Engineer: A leucine in the middle of the target site meets two helices of our starting minibinder. The target is a phage terminase small subunit-related protein from Clostridiaceae, possibly just one domain of it.

The target sequence is MPRQRSPNRDEAKTIYLKSQGKAKLKDIAKGLGVLDTQIRKWKNQDKWEDELKGMLPKGTLLIKMCL

The starting binder is SRKRLIKAVDKLEELANLILQDNPKNARRMRSTTKSIIPILKRITGDKESIKTIEELLSDAENADYDDALSDYIAIYFAADDVLMAAL

Backbone model:
Amino acid sequence: MPRQRSPNRDEAKTIYLKSQGKAKLKDIAKGLGVLDTQIRKWKNQDKWEDELKGMLPKGTLLIKMCL
Amino acid sequence: SRKRLIKAVDKLEELANLILQDNPKNARRMRSTTKSIIPILKRITGDKESIKTIEELLSDAENADYDDALSDYIAIYFAADDVLMAAL
């Protein structure tokens, strides 16, 4: 059987993305009972920032449309 | 007023472009752009908690390696965007 991803890995990504990157990695790690270095590895390997970067152009565009 | 909102949006777009370039050589410019946004936001909003959040994220970014600092600037972008959206 294939090896399962850690359920904490997916949960950590979800917490980070829902906070729009505002959640501190140390707080995510503490809440899940994992090491800071593990959260940092998952963030880098799974490229959490790439999903947030895709949302940047929509934010200021919406404000400009209202001005 | 409206001029302040336009100025803040223009600077936030500059920060977004720097984030998307994702170049460590732009770290000083990300910092300076954020520092220029904060006083404008303070004149737009009375929400001191949101300003404190942005200031704490900037302090974290200033004390972090680039990869962690980039994450902090992304969070600053969204926090500042929330302040501007609330002011509409």

How do they fit together?

Analyst: That leucine is target L56. The binder's first and fourth helices cover it and a largely nonpolar stretch running to target L67, while acidic binder residues pair with target K22, K24, R40, K53 and K64. Every structure and binding verdict here is computed, and none is measured.

Engineer: What does A79K do in the binder's fourth helix?

Analyst: It is predicted to be harmful. Alanine only grazes target K22, whereas lysine lies against it, and binder V9 loses target T60. Bringing two positive charges together may outweigh the added contact. The starting design remains the current lead.

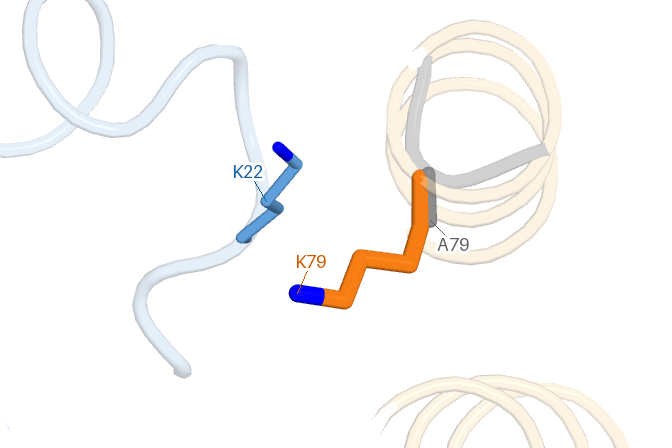
Binder mutation A79K beside target K22, with the old side chain gray, the new one orange and target residues blue. Throughout, dashed lines are the polar contacts of just the one model drawn; the description keeps to bonds found in a majority of the models.

Engineer: And D82E, a turn further along?

Analyst: Predicted binding is about the same. Either acid forms a salt bridge with target K22, so the extra length seems tolerated without being useful. The current lead keeps D82.

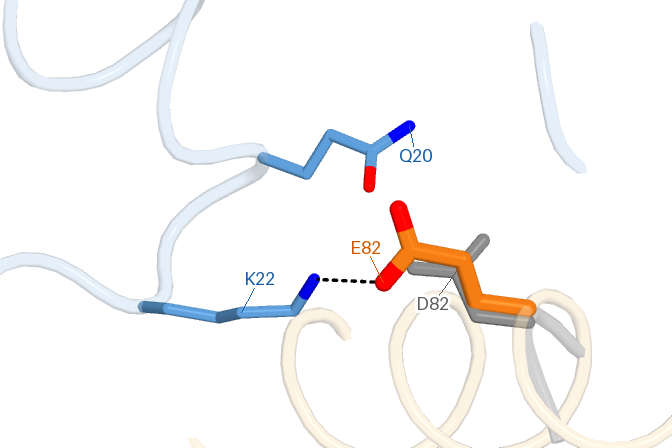
D82E with target Q20 and K22.

Engineer: What about V9H in the first helix?

Analyst: This design is a better predicted binder. Histidine retains valine's contacts with target T60, I63 and K64 and adds hydrogen bonds to T60, including its backbone. Those may more than repay the lost salt bridge between binder E13 and target K64. It becomes the current lead.

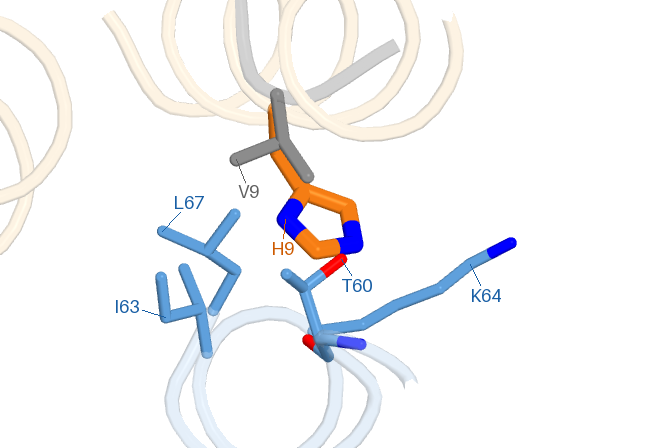
V9H with target T60, I63, K64 and L67.

Engineer: How do L5S and F78V fare together?

Analyst: The design is far less likely to bind, by the model. Previously, binder L5 rests on target L67, and F78 on target Q20, M55 and L56. The mutant has no reliable predicted placement, so its contacts cannot be read. Both mutations remove nonpolar bulk, a plausible cause, and neither is kept.

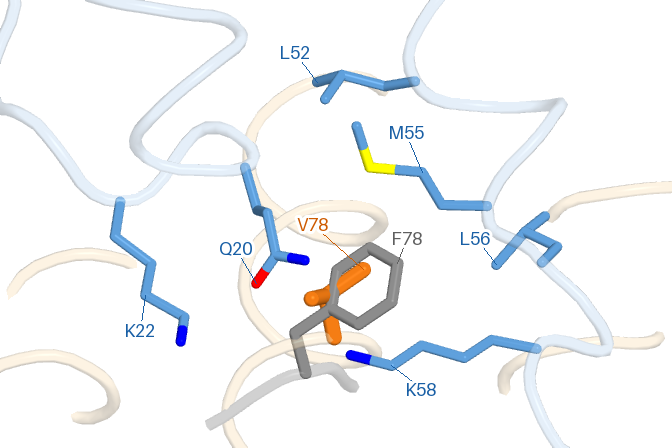
F78V with target Q20, L52, M55 and L56.

Engineer: What happens with A79N and M85R?

Analyst: Predicted binding is much weaker, so the current lead stands. Asparagine presses closer to target K22 than alanine does, while arginine all but gives up methionine's contact with target I63. A charged group is probably a poor partner for isoleucine, but either mutation could be responsible.

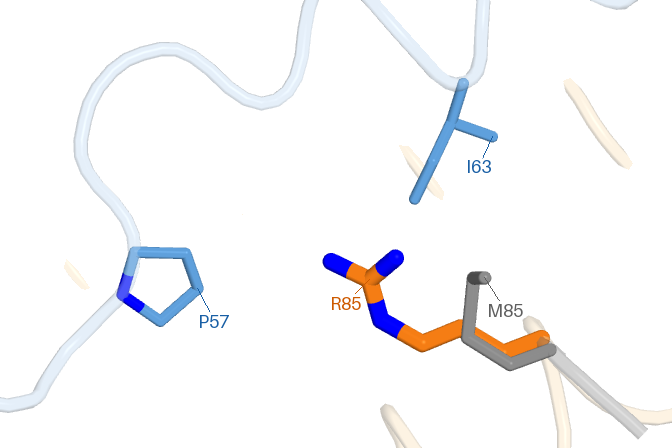
M85R with target P57 and I63.

Engineer: And L70S on its own?

Analyst: It is predicted to be very harmful and is dropped. Leucine only brushes target E49 and K53, and serine only E49. Binder D68 loses a salt bridge with target K43, but the contacts hardly explain so large a fall. Perhaps leucine supports the binder's own fold.

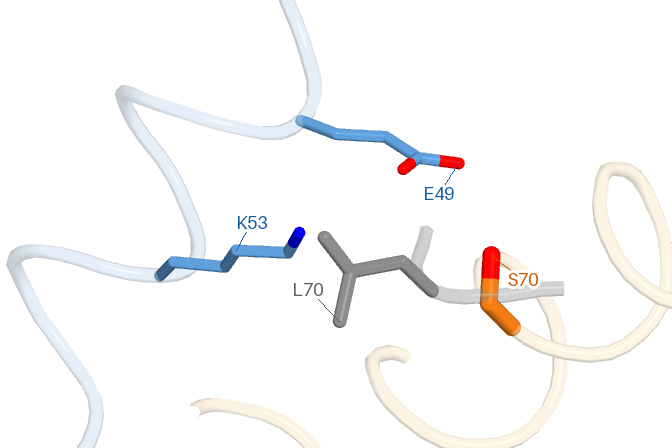
L70S with target E49 and K53.

Engineer: What if L5I and F78L go in together?

Analyst: That gives a far poorer predicted binder, and neither carries forward. Isoleucine scarcely reaches target L67, and leucine at 78 retains target Q20 and M55 but loses L56. Both are still hydrophobic, which suggests that shape and reach matter at one or both positions.

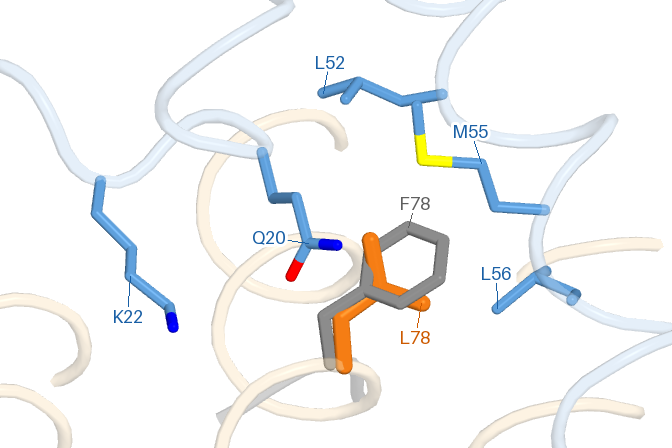
F78L with target Q20, M55 and L56.

Engineer: How about D68E with D72R, early in the fourth helix?

Analyst: Predicted binding is stronger, and this becomes the current lead. Position 68 trades salt bridges with target R40 and K43 for contact with target L25 and a hydrogen bond to its backbone. D72 has no lasting contact, but arginine lies along target K24 and hydrogen bonds to the backbone of G21 and A23. The longer side chains seem suited to reaching this loop's exposed backbone, though their contributions cannot be separated.

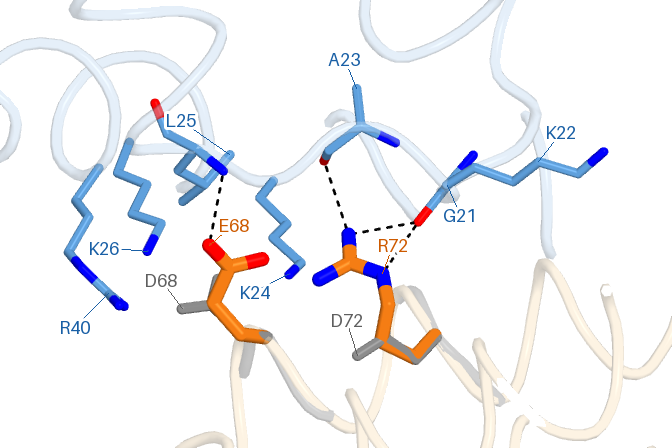
D68E and D72R with target G21, A23, K24, L25 and R40, the old binder laid onto the new pose.

Engineer: What comes of H9V, restoring the valine, along with D81F?

Analyst: The design is far more likely to bind, by the model, and takes over as the current lead. Aspartate only skims target G59 and I63, whereas phenylalanine settles against both. Valine keeps target I63 and L67 but leaves T60 and K64, and binder E13 regains its salt bridge with K64. Glycine leaves room for a ring, so F81 is an attractive explanation, but it is not tested alone.

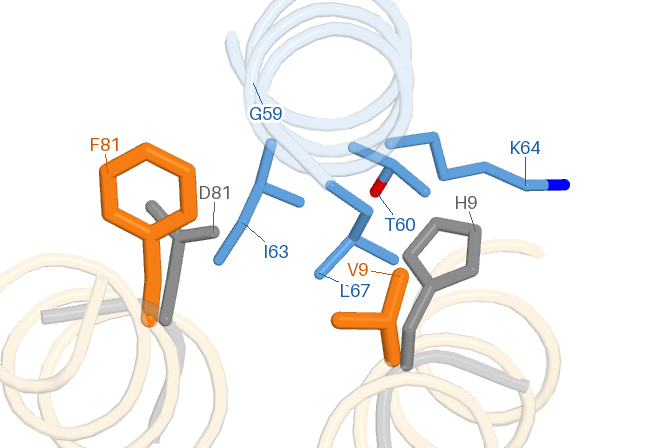
H9V and D81F with target G59, T60, I63, K64 and L67.

Engineer: What does Y77T do?

Analyst: It is predicted to be harmless, with no real gain. Tyrosine hydrogen bonds to target T60 and the backbone of L56 and T60, while threonine simply touches L56. Binder F81 picks up contact with both residues, which may compensate. The current lead keeps Y77.

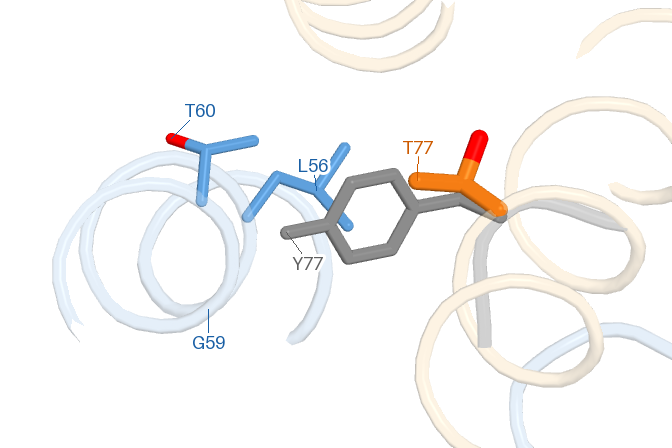
Y77T with target L56, G59 and T60.

Engineer: And E13R combined with D22F?

Analyst: This design is far inferior by the score and is set aside. Arginine abandons target T60 and the salt bridge with K64, moving to G59 and I63. Phenylalanine, in the loop after the first helix, loses the salt bridge with target K53 and hardly meets it. Removing acids that face lysines is a likely cost, although the first helix's nonpolar contacts shift too.

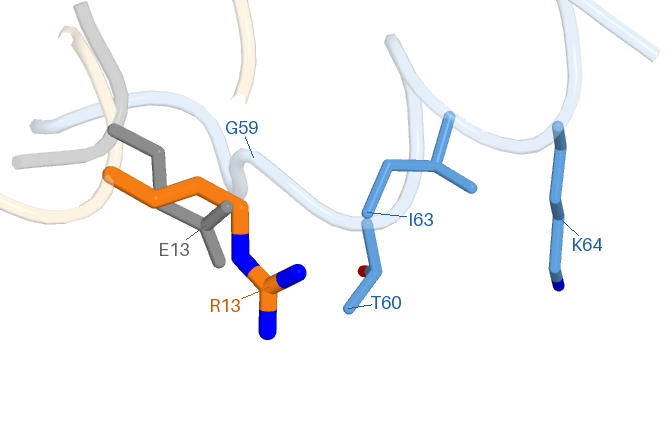
E13R with target G59, T60, I63 and K64.

Engineer: Does R2K make a difference?

Analyst: Predicted binding is essentially unchanged, as is the current lead. Both side chains are positive, and both make only glancing contact with target L67.

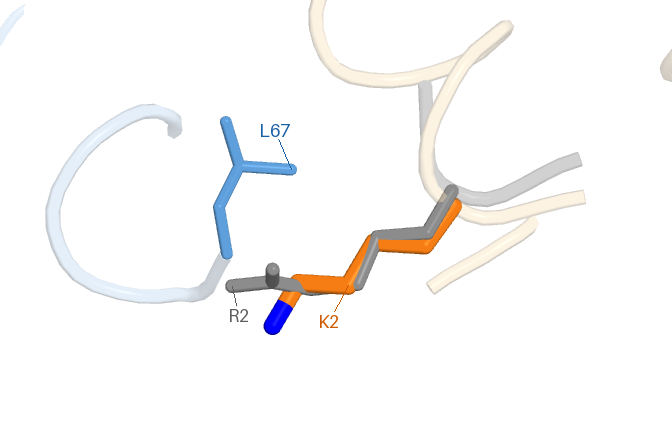
R2K with target L67.

Engineer: What about Q21E and T45S?

Analyst: Together they are predicted to be harmless, and neither is adopted. These binder positions, in the first helix and a loop, make no persistent target contact before or after, which probably explains the indifference.

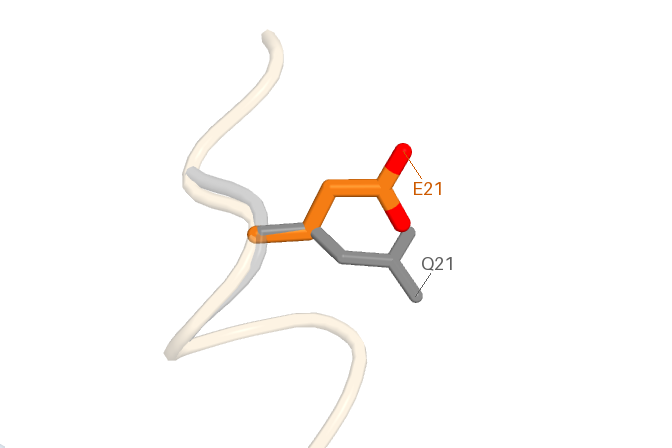
Q21E, with no target residue close enough to be drawn.

Engineer: How does L57F with E68L come out?

Analyst: It is a much poorer predicted binder and is not retained. In the third helix, phenylalanine meets target K22 as leucine does. Leucine at 68, however, cannot make glutamate's hydrogen bond to the backbone of target L25, and binder D60 and R72 lose contact with K24. That suggests a loosened hold on the loop, though L57F may contribute.

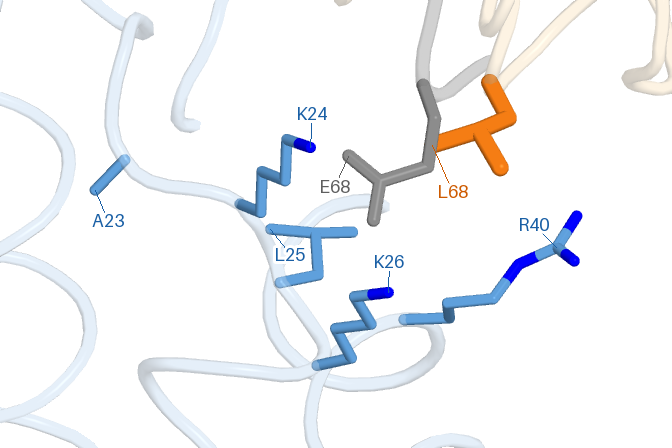
E68L with target K24, L25 and R40.

Engineer: And E68V with L70P?

Analyst: Predicted binding is far weaker, leaving the current lead in place. Valine loses target L25 altogether, and proline loses leucine's faint contact with target K53. Proline can also distort a helix, so the blame cannot be assigned to position 68 alone.

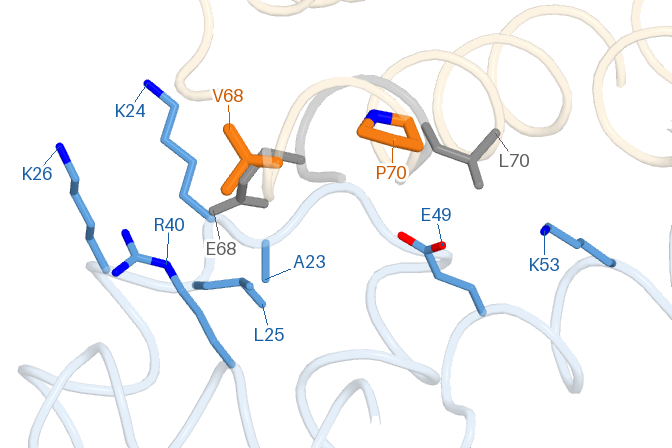
E68V and L70P with target L25, E49 and K53.

Engineer: What about E68D with R72L?

Analyst: The pair is predicted to be very harmful and is discarded. Aspartate returns to a salt bridge with target R40 in place of the L25 contact. Leucine loses arginine's contact with K24 and its hydrogen bonds to the backbone from G21 to A23. The salt bridge appears insufficient to replace that attachment to the loop.

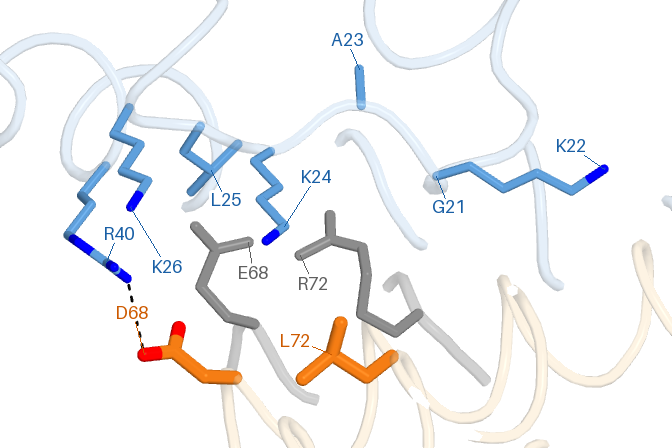
E68D and R72L with target G21, K22, A23, K24, L25 and R40.

Engineer: What happens with L84R, late in the fourth helix?

Analyst: The design is much less likely to bind, by the model, so L84 stays. Leucine rests against target I63, while arginine finds no stable partner. The likely cost is lost nonpolar cover over that isoleucine.

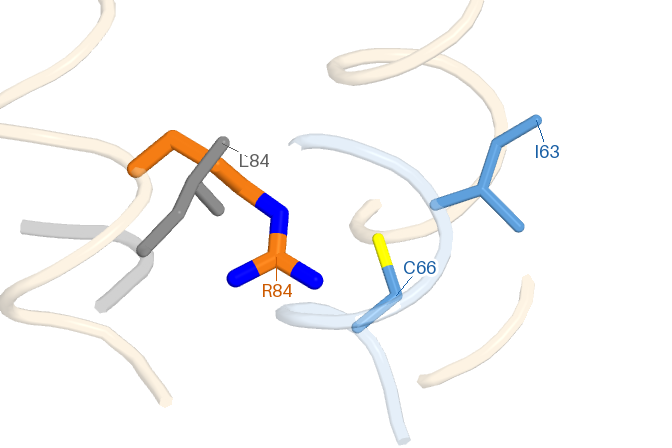
L84R with target I63 and C66.

Engineer: And F78Q?

Analyst: Predicted binding is much weaker, and F78 is retained. Phenylalanine spans target Q20, L52, M55 and L56, but glutamine holds only Q20. This mutation stands alone, and together with the paired valine and leucine designs it suggests the hollow needs a large hydrophobic side chain.

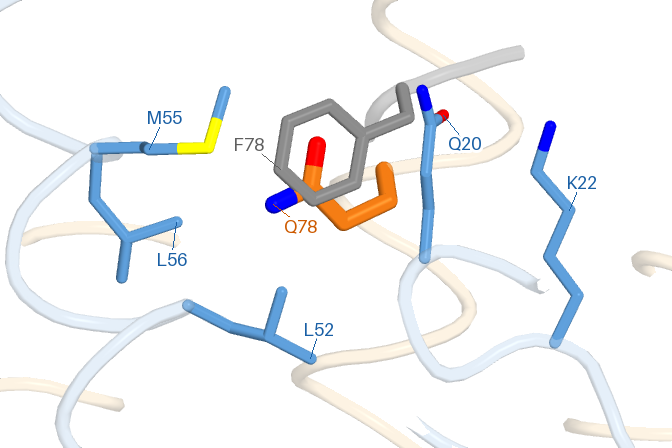
F78Q with target Q20, L52, M55 and L56.

Engineer: Which design is best overall?

Analyst: The one carrying D68E, D72R and D81F, with position 9 back to valine. It is a far better predicted binder than the start, with a confidently modelled interface.

Its sequence is SRKRLIKAVDKLEELANLILQDNPKNARRMRSTTKSIIPILKRITGDKESIKTIEELLSDAENADYDEALSRYIAIYFAAFDVLMAAL

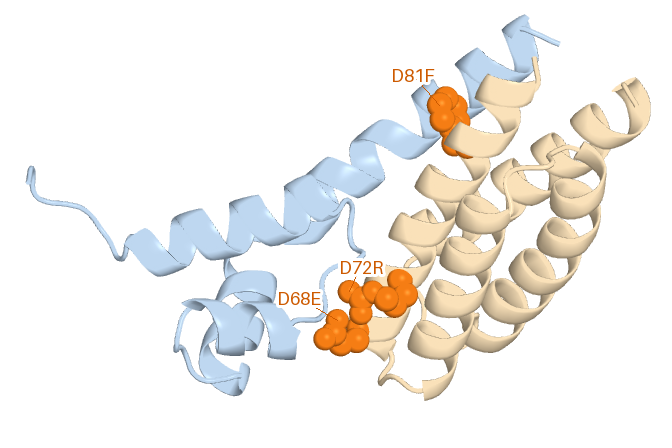
The final complex, with the target pale blue, the binder pale orange and side chains that differ from the start as orange spheres.

Engineer: So what does this target want from a binder?

Analyst: The predictions favor a hydrophobic face on the binder's fourth helix: F78 against target L52, M55 and L56, F81 over G59 and I63, and L84 and M85 beside I63. They also favor long polar side chains, E68 and R72, that hydrogen bond to the target backbone from G21 to L25, and acids at binder 13 and 22 facing target K64 and K53. Of these, only F78 and L84 are supported by single mutations. Binder L70 is also worth keeping, despite little direct contact.

There appears to be latitude at binder positions 2, 21, 45 and 82 for similar residues, and at 77 for threonine when F81 is present. The predictions argue against shrinking F78 or making it polar, putting arginine against target I63, placing lysine at 79 beside target K22, and swapping E68 or R72 for nonpolar side chains.